Side chain by side chain: a minibinder for a DUF433 protein

The target is a DUF433 domain-containing protein from Rhodohalobacter, and the sequence used here may be just one domain of it. The site is a mostly helical surface where a hydrophobic patch is bordered by charged side chains.

Target sequence: MAPGNNPIEKRKDVLGGTPVFKSTRVPVSTFFEYLELGHTINDFLNDFPTVSREQAIQVLEKFKDQLLQPQ

Starting design, a 93-residue minibinder: SGEARFRRLLRRLERALDRVDHVLSTTDDIDALENAYESALALYVVTGLAASRPPIPAAVIERFLRLIARFEEKVEKEYEKAIERYERRVRNS

Co-folded model of the target and the binder:
Amino acid sequence: MAPGNNPIEKRKDVLGGTPVFKSTRVPVSTFFEYLELGHTINDFLNDFPTVSREQAIQVLEKFKDQLLQPQ
Amino acid sequence: SGEARFRRLLRRLERALDRVDHVLSTTDDIDALENAYESALALYVVTGLAASRPPIPAAVIERFLRLIARFEEKVEKEYEKAIERYERRVRNS
């Protein structure tokens, strides 16, 4: 994971502040919907080429870290 | 139903964990290992997020916890060791 680099962005002018992959208009929720439906990471990246594989993996690692952290 | 969808996620996660174990035991192909692990990671995360949305029956949650433990306590550690070993070989060659 790149230091200091957040793969997720919320901007008011992009889908009403919906979390998107940084520098894209692609919702993070769309990625998780793809995976839940049985599609692969590669299937998602082919359909949303503005998202890099590194960003997709960074999102997965970020959510993994949140699942492991006590609240 | 939400339970049926969650049970399908659990089956997918278990198969993905089995695939990582299979790749670890049958090949030295680092790309195959990374692809299998990334699929398991994706399903681990998706299933974990789905588990946070009640109601899910206790028996289903117990299977979820076993699969999560399998990922965290075994598969991830074996993957990390395999990656570290590969990186040492590349650095030393």
């Amino acid at each position: 994971m790149a230091p200091g680099n957040n793969p997720i962005e919320k901007r008011k002018d992009v889908l009403g502040g919906t979390p998107v992959f940084k520098s894209t208009r692609v919702p993070v929720s769309t990625f998780f919907e793809y995976l839940e439906l049985g599609h692969t990471i590669n299937d998602f990246l082919n359909d949303f080429p503005t998202v890099s594989r590194e960003q997709a993996i960074q999102v997965l690692e970020k959510f993994k870290d949140q699942l492991l952290q006590p609240q | 139903s939400g339970e049926a969808r969650f049970r399908r996620l659990l089956r997918r996660l278990e198969r993905a964990l089995d695939r990582v174990d299979h790749v670890l035991s049958t090949t030295d192909d680092i790309d195959a290992l990374e692809n299998a692990y990334e699929s398991a990671l994706a399903l681990y995360v998706v299933t974990g997020l789905a588990a946070s949305r009640p109601p899910i029956p206790a028996a289903v949650i117990e299977r979820f916890l076993r699969l999560i433990a399998r990922f965290e306590e075994k598969v991830e550690k074996e993957y990390e060791k395999a990656i570290e070993r590969y990186e040492r070989r590349v650095r030393n060659s």

On the target, the patch includes F32, L35, I41, L60, F63, L67 and L68, with E36, R53, E61 and K64 around it. The binder lays helix 2 across this surface, while helix 1 reaches target E36 and helix 3 approaches target K64 and L68.

Every structure here is computed, and every outcome is deduced from those structures rather than measured. Each step makes replacements in the baseline, the best design so far. Residues belong to the binder unless marked as the target's.

Step 1. Q: In helix 2, L41 rests against target L60, E61 and K64, and V45 against target F32, L60, F63 and K64. What do L41Q and V45F do?

A: They make a far poorer predicted binder, which the model cannot place reliably on the target. Glutamine may be too polar for this patch, phenylalanine too bulky, or both.

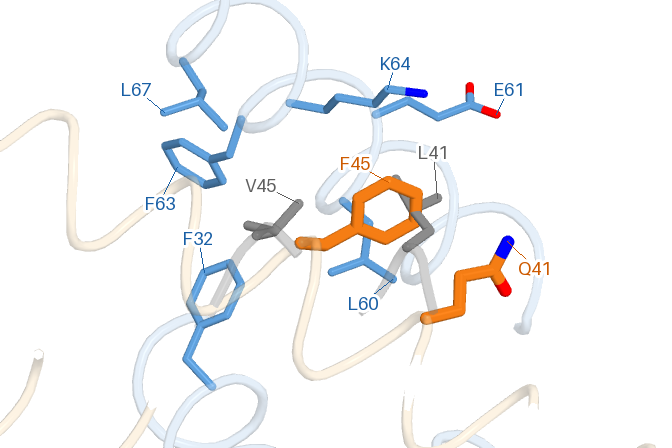
V45F and L41Q near target F32, L60, F63 and K64, with old side chains gray, new ones orange and target residues blue. Dashes in these pictures mark polar contacts in a single prediction; a bond that most other predictions lack is treated as absent in the text.

Step 2. Q: A42 in helix 2 nestles against target L35, I41 and L60, while E76 in helix 3 forms a salt bridge with target K64. How do A42V and E76Q fare?

A: The predicted effect is negative. V42 loses target L60, and R12 loses its hydrogen bond to the target E36 backbone, although R5 gains one. Target K64 now hydrogen-bonds to Q76 and pairs with E72. The larger valine may nudge the binder out of position.

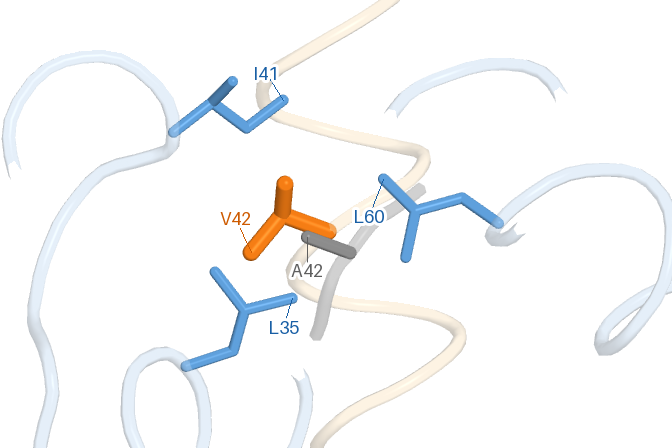
A42V beside target L35, I41 and L60.

Step 3. Q: V45 sits among target F32, L60, F63 and K64, and G48, a turn further along helix 2, only grazes target L67. What follows from V45I and G48A?

A: The pair is expected to hurt badly. I45 keeps the same neighbors and A48 settles against target L67, so the contacts do not explain the drop. Possibly this face has little room for added bulk.

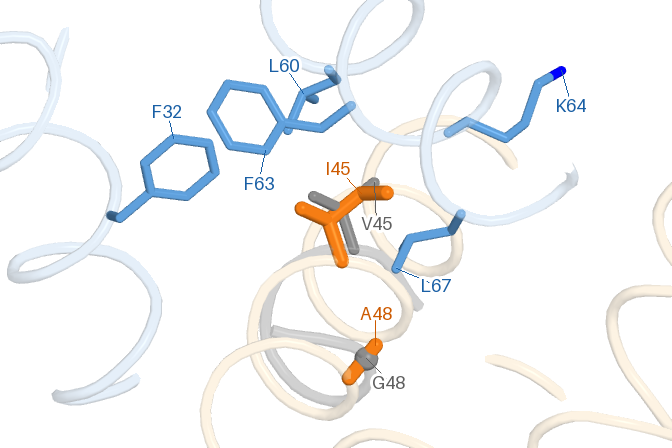
V45I and G48A with target F32, L60, F63, K64 and L67.

Step 4. Q: Along helix 2, L41 meets target L60, E61 and K64, and L49 covers target F32 and F63. What about L41P and L49K?

A: This design is much less likely to bind, by the model, and no dependable arrangement emerges. Proline tends to break helices and lysine brings charge to a hydrophobic surface, so either could be responsible.

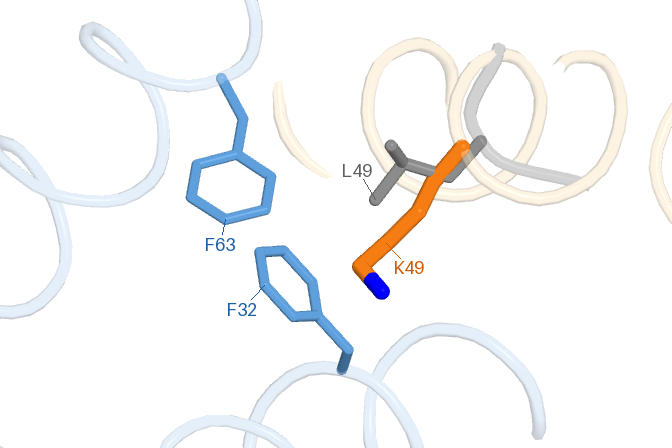
L49K next to target F32 and F63.

Step 5. Q: L41 and V45 both lean on target L60 and K64, among other residues. What happens with L41R and V45I?

A: They are predicted to impair binding severely, leaving the binder's position uncertain. Arginine would put a positive charge near target K64, a plausible cost, though isoleucine may contribute too.

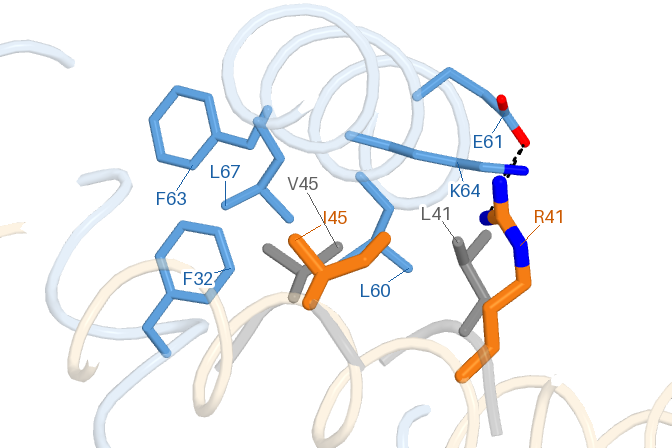
V45I and L41R facing target F32, L60, E61, F63 and K64.

Step 6. Q: R5 in helix 1 makes a salt bridge with target E36, and Y44 in helix 2 lies against target K64 and L67. What comes of R5H and Y44W?

A: Predicted binding is essentially unchanged, and the baseline stays. H5 touches and hydrogen-bonds to target E36, while W44 extends its reach to target L68. These positions may be tolerant, or a gain may cancel a loss.

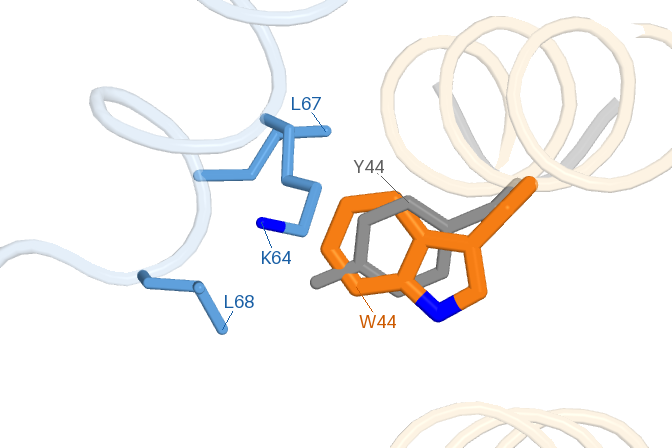
Y44W alongside target K64, L67 and L68.

Step 7. Q: R12 in helix 1 hydrogen-bonds to the target E36 backbone, and V45 faces target F32, L60, F63 and K64. How do R12S and V45E turn out?

A: The predicted effect is strongly negative, and the model finds no convincing complex. Burying glutamate among hydrophobic groups is probably costly, and serine is likely too short to make arginine's bond.

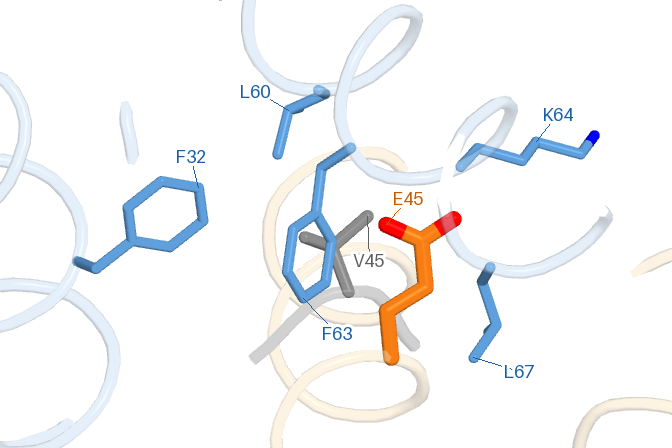
V45E among target F32, L60, F63 and K64.

Step 8. Q: In helix 2, Y44 contacts target K64 and L67, while V46 contacts target F32, L35 and E36. What do Y44D and V46K bring?

A: The result is a much poorer predicted binder with no reliable placement. Although each new charge has an opposite charge nearby on the target, such pairing probably cannot repay the loss of hydrophobic packing.

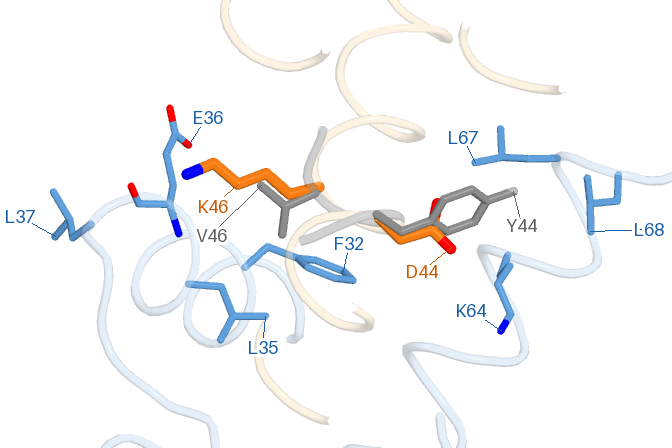
V46K and Y44D with target F32, L35, E36, K64 and L67.

Step 9. Q: A42 points at target L35, I41 and L60, and V46 at target F32, L35 and E36. What is the effect of A42R and V46A?

A: They are expected to hurt greatly, and how the chains meet becomes unclear. Arginine may not fit where alanine does, while trimming V46 could leave part of the patch uncovered.

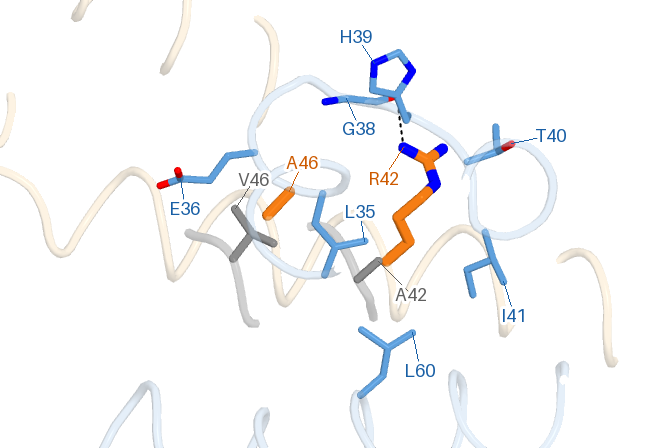
A42R and V46A near target L35, E36, I41 and L60.

Step 10. Q: Neither S39 in helix 2 nor Y79 in helix 3 touches the target consistently. What do S39E and Y79D do?

A: They give a better predicted binder, which becomes the baseline. E39 lies against target I41 and hydrogen-bonds to its backbone, while D79 finds no regular partner. Elsewhere, Y37 gains a hydrogen bond to target E61 and F64 meets target K64, as E72 leaves target L68 and E76 loses its salt bridge. Glutamate's longer reach may help, but its effect cannot be separated from that of Y79D.

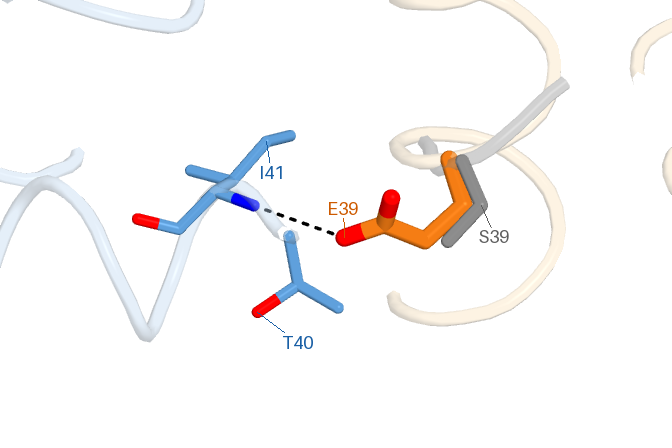
S39E beside target T40 and I41.

Step 11. Q: Y37 in helix 2 now hydrogen-bonds to target E61, and V46 still rests on target F32, L35 and E36. How do Y37K and V46Q fare?

A: By the model, the design is far less likely to bind, and it has no trustworthy position on the target. A polar glutamine probably suits target F32 and L35 poorly, though losing the tyrosine could also matter.

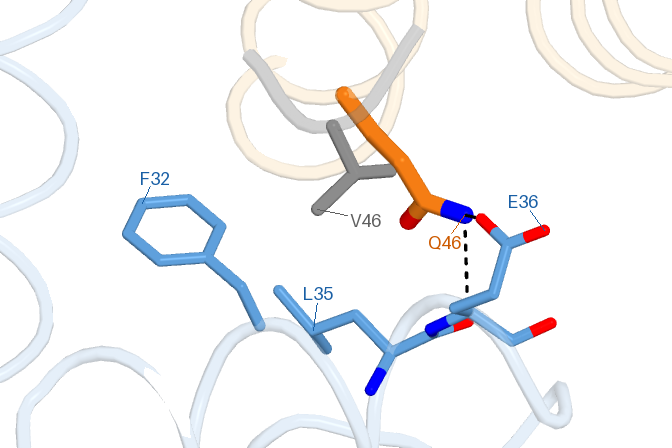
V46Q facing target F32, L35 and E36.

Step 12. Q: In helix 3, L65 presses against target L68, while A69 has no lasting target contact. What follows from L65E and A69G?

A: The pair is predicted to impair binding. E65 only brushes target L68, and G69 gains no partner. Glutamate is probably a poorer match for leucine, and glycine may loosen the helix.

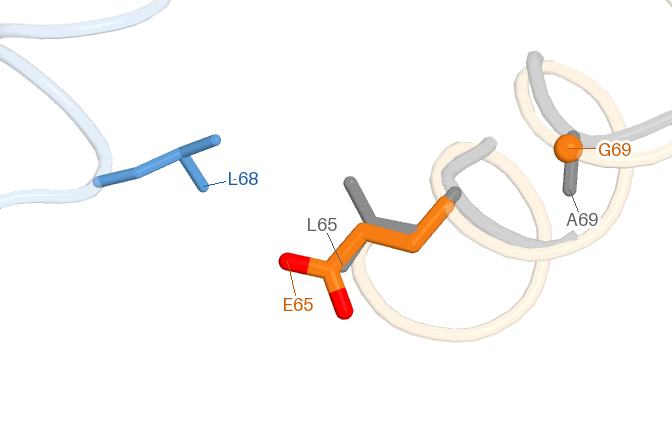
L65E and A69G with target L68.

Step 13. Q: Y44 lies along target K64 and L67, and L65 along target L68. What happens with Y44F and L65E?

A: The predicted effect is roughly neutral, so neither is kept. F44 holds the same contacts and adds target L68, which E65 also still touches, and Y37 now rests against target E61. The tyrosine hydroxyl at 44 looks dispensable, and the added packing might offset a cost from E65.

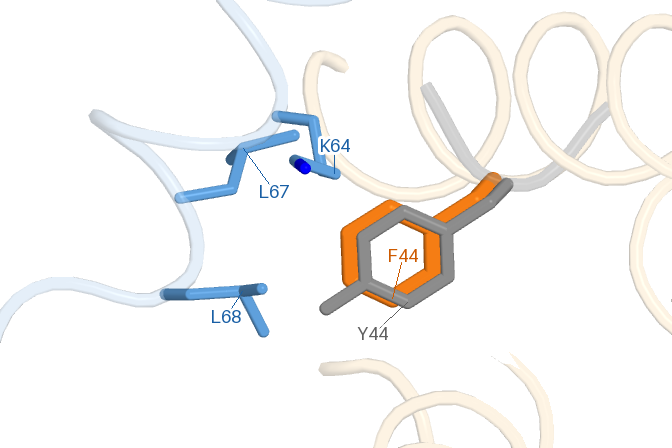
Y44F next to target K64, L67 and L68.

Step 14. Q: L9 in helix 1 only skims target E36 in this baseline, and L65 sits against target L68. What about L9Y and L65E?

A: Together they are expected to hurt substantially. Y9 leans on target E36 and hydrogen-bonds to its backbone, but E65 keeps only a faint contact with target L68, and V46 loses target F32. The new bond may come at the expense of hydrophobic packing.

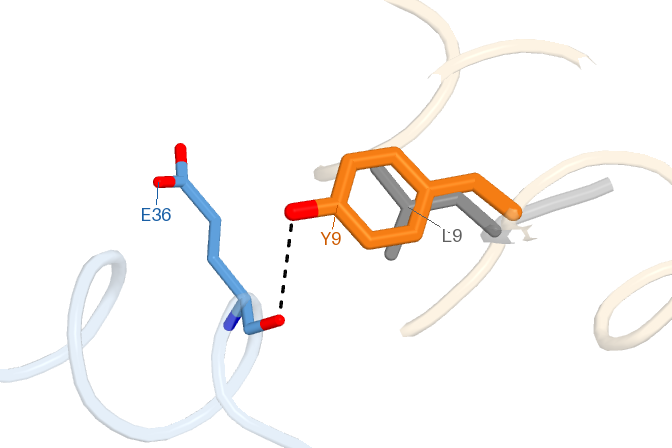
L9Y beside target E36.

Step 15. Q: P54 in a loop and E73 in helix 3 both lack persistent target contacts. What comes of P54H and E73V?

A: They are predicted to improve binding, and both enter the baseline. Neither H54 nor V73 engages the target consistently, so the contacts offer no explanation. An indirect effect on the binder's own shape is possible.

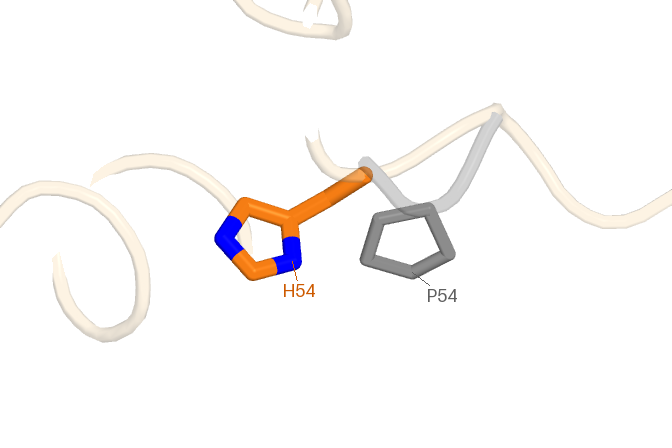
P54H, with no target residue near enough to draw.

Step 16. Q: In helix 3, A58 has no regular partner on the target, and L65 contacts target L68. How do A58P and L65E turn out?

A: This is a poorer predicted binder. E65 still sits against target L68 and P58 gains nothing, so no lost contact accounts for it. Charge beside the target leucine, or proline's constraint on the backbone, may be the cause.

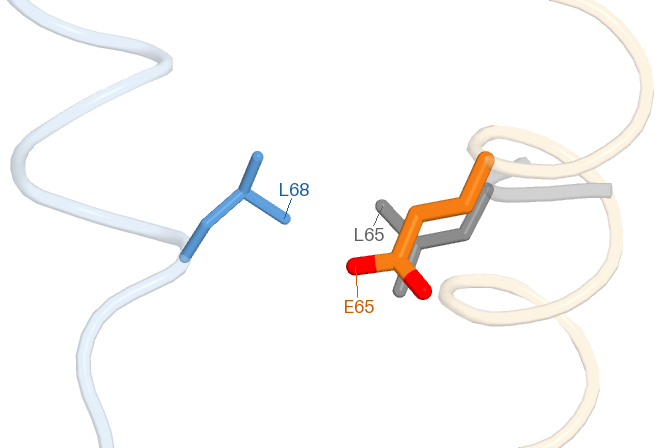
L65E near target L68.

Step 17. Q: L9 now rests against target E36, while E34 in helix 2 makes no sustained target contact. What do L9Y and E34S do?

A: The predicted effect is negative. Y9 touches target E36 and bonds to its backbone, and S34 stays unengaged. However, R5 loses its salt bridge and R12 its hydrogen bond with target E36, and V46 parts from target F32. The larger ring may be displacing useful interactions.

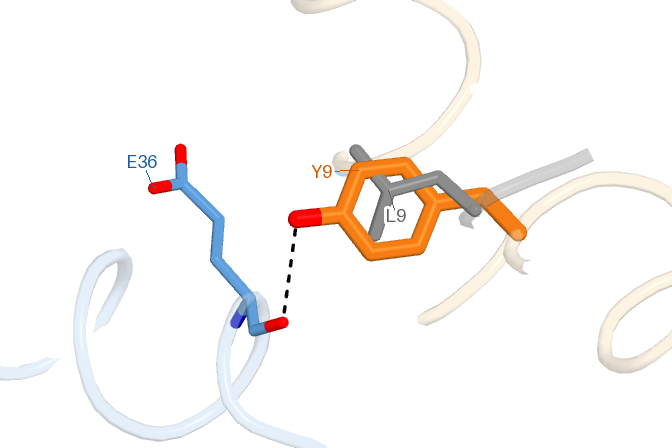
L9Y alongside target E36.

Step 18. Q: L9 contacts target E36, and K74 in helix 3 has no consistent target neighbor. What is the effect of L9Y and K74L?

A: The design is less likely to bind, by the model. Y9 stays against target E36, L74 finds no partner, and V46 again loses target F32. That loss accompanies L9Y in three different pairings, which suggests the tyrosine is behind it.

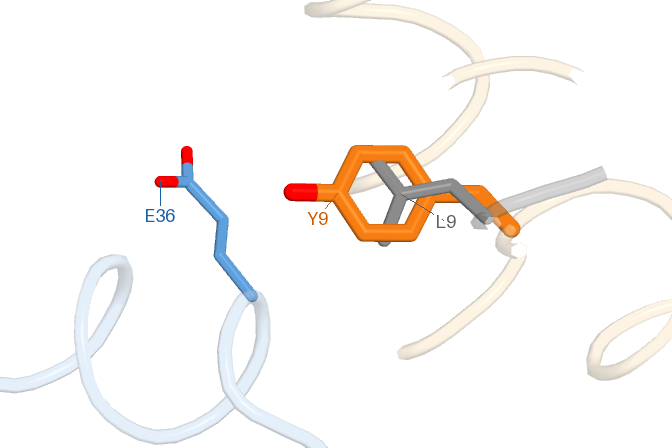
L9Y with target E36.

Step 19. Q: L65 lies against target L68, while E76 no longer contacts the target regularly. How do L65E and E76D fare?

A: They are expected to hurt. E65 scarcely reaches target L68, and D76 picks up no contact. A poorer hydrophobic match at 65 is a reasonable guess, though aspartate is also less favorable in helices than glutamate.

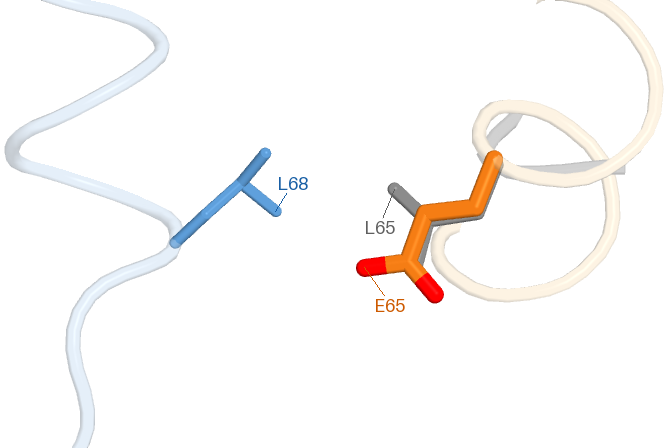
L65E next to target L68.

The best design overall is the baseline from step 15, carrying S39E, P54H, E73V and Y79D. It is a better predicted binder than the start, with a confidently modelled interface. The E39 contact from step 10 is not among its steady contacts, so that hydrogen bond is a doubtful explanation for the gain.

Final sequence: SGEARFRRLLRRLERALDRVDHVLSTTDDIDALENAYEEALALYVVTGLAASRHPIPAAVIERFLRLIARFEVKVEKEDEKAIERYERRVRNS

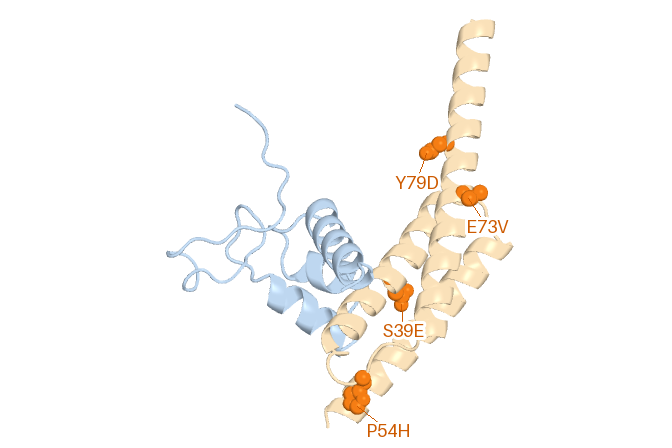
The whole final complex, with the target pale blue, the binder pale orange and side chains that differ from the start as orange spheres.

What does this target want from a binder? The predictions favor a helix with a closely fitted hydrophobic face: leucine at 41 for target L60, a small alanine at 42 for target L35 and I41, compact valines at 45 and 46 around target F32, and leucine at 49 for target F32 and F63. Every step that alters this face is predicted to impair binding, so charge, polar groups, proline and extra bulk are best avoided there. Because replacements come in pairs, individual blame remains an inference.

Around that face, the favored design meets target E36 with R5, L9 and R12, target R53 with E38, target E61 with Y37, and target K64 with F64. Position 44 appears to accept tyrosine, phenylalanine or tryptophan. The predictions lean toward leucine over tyrosine at 9, and toward leucine over glutamate at 65, opposite target L68. Both predicted gains come from positions that had no stable target contact, which favors keeping the hydrophobic face intact and exploring outside it.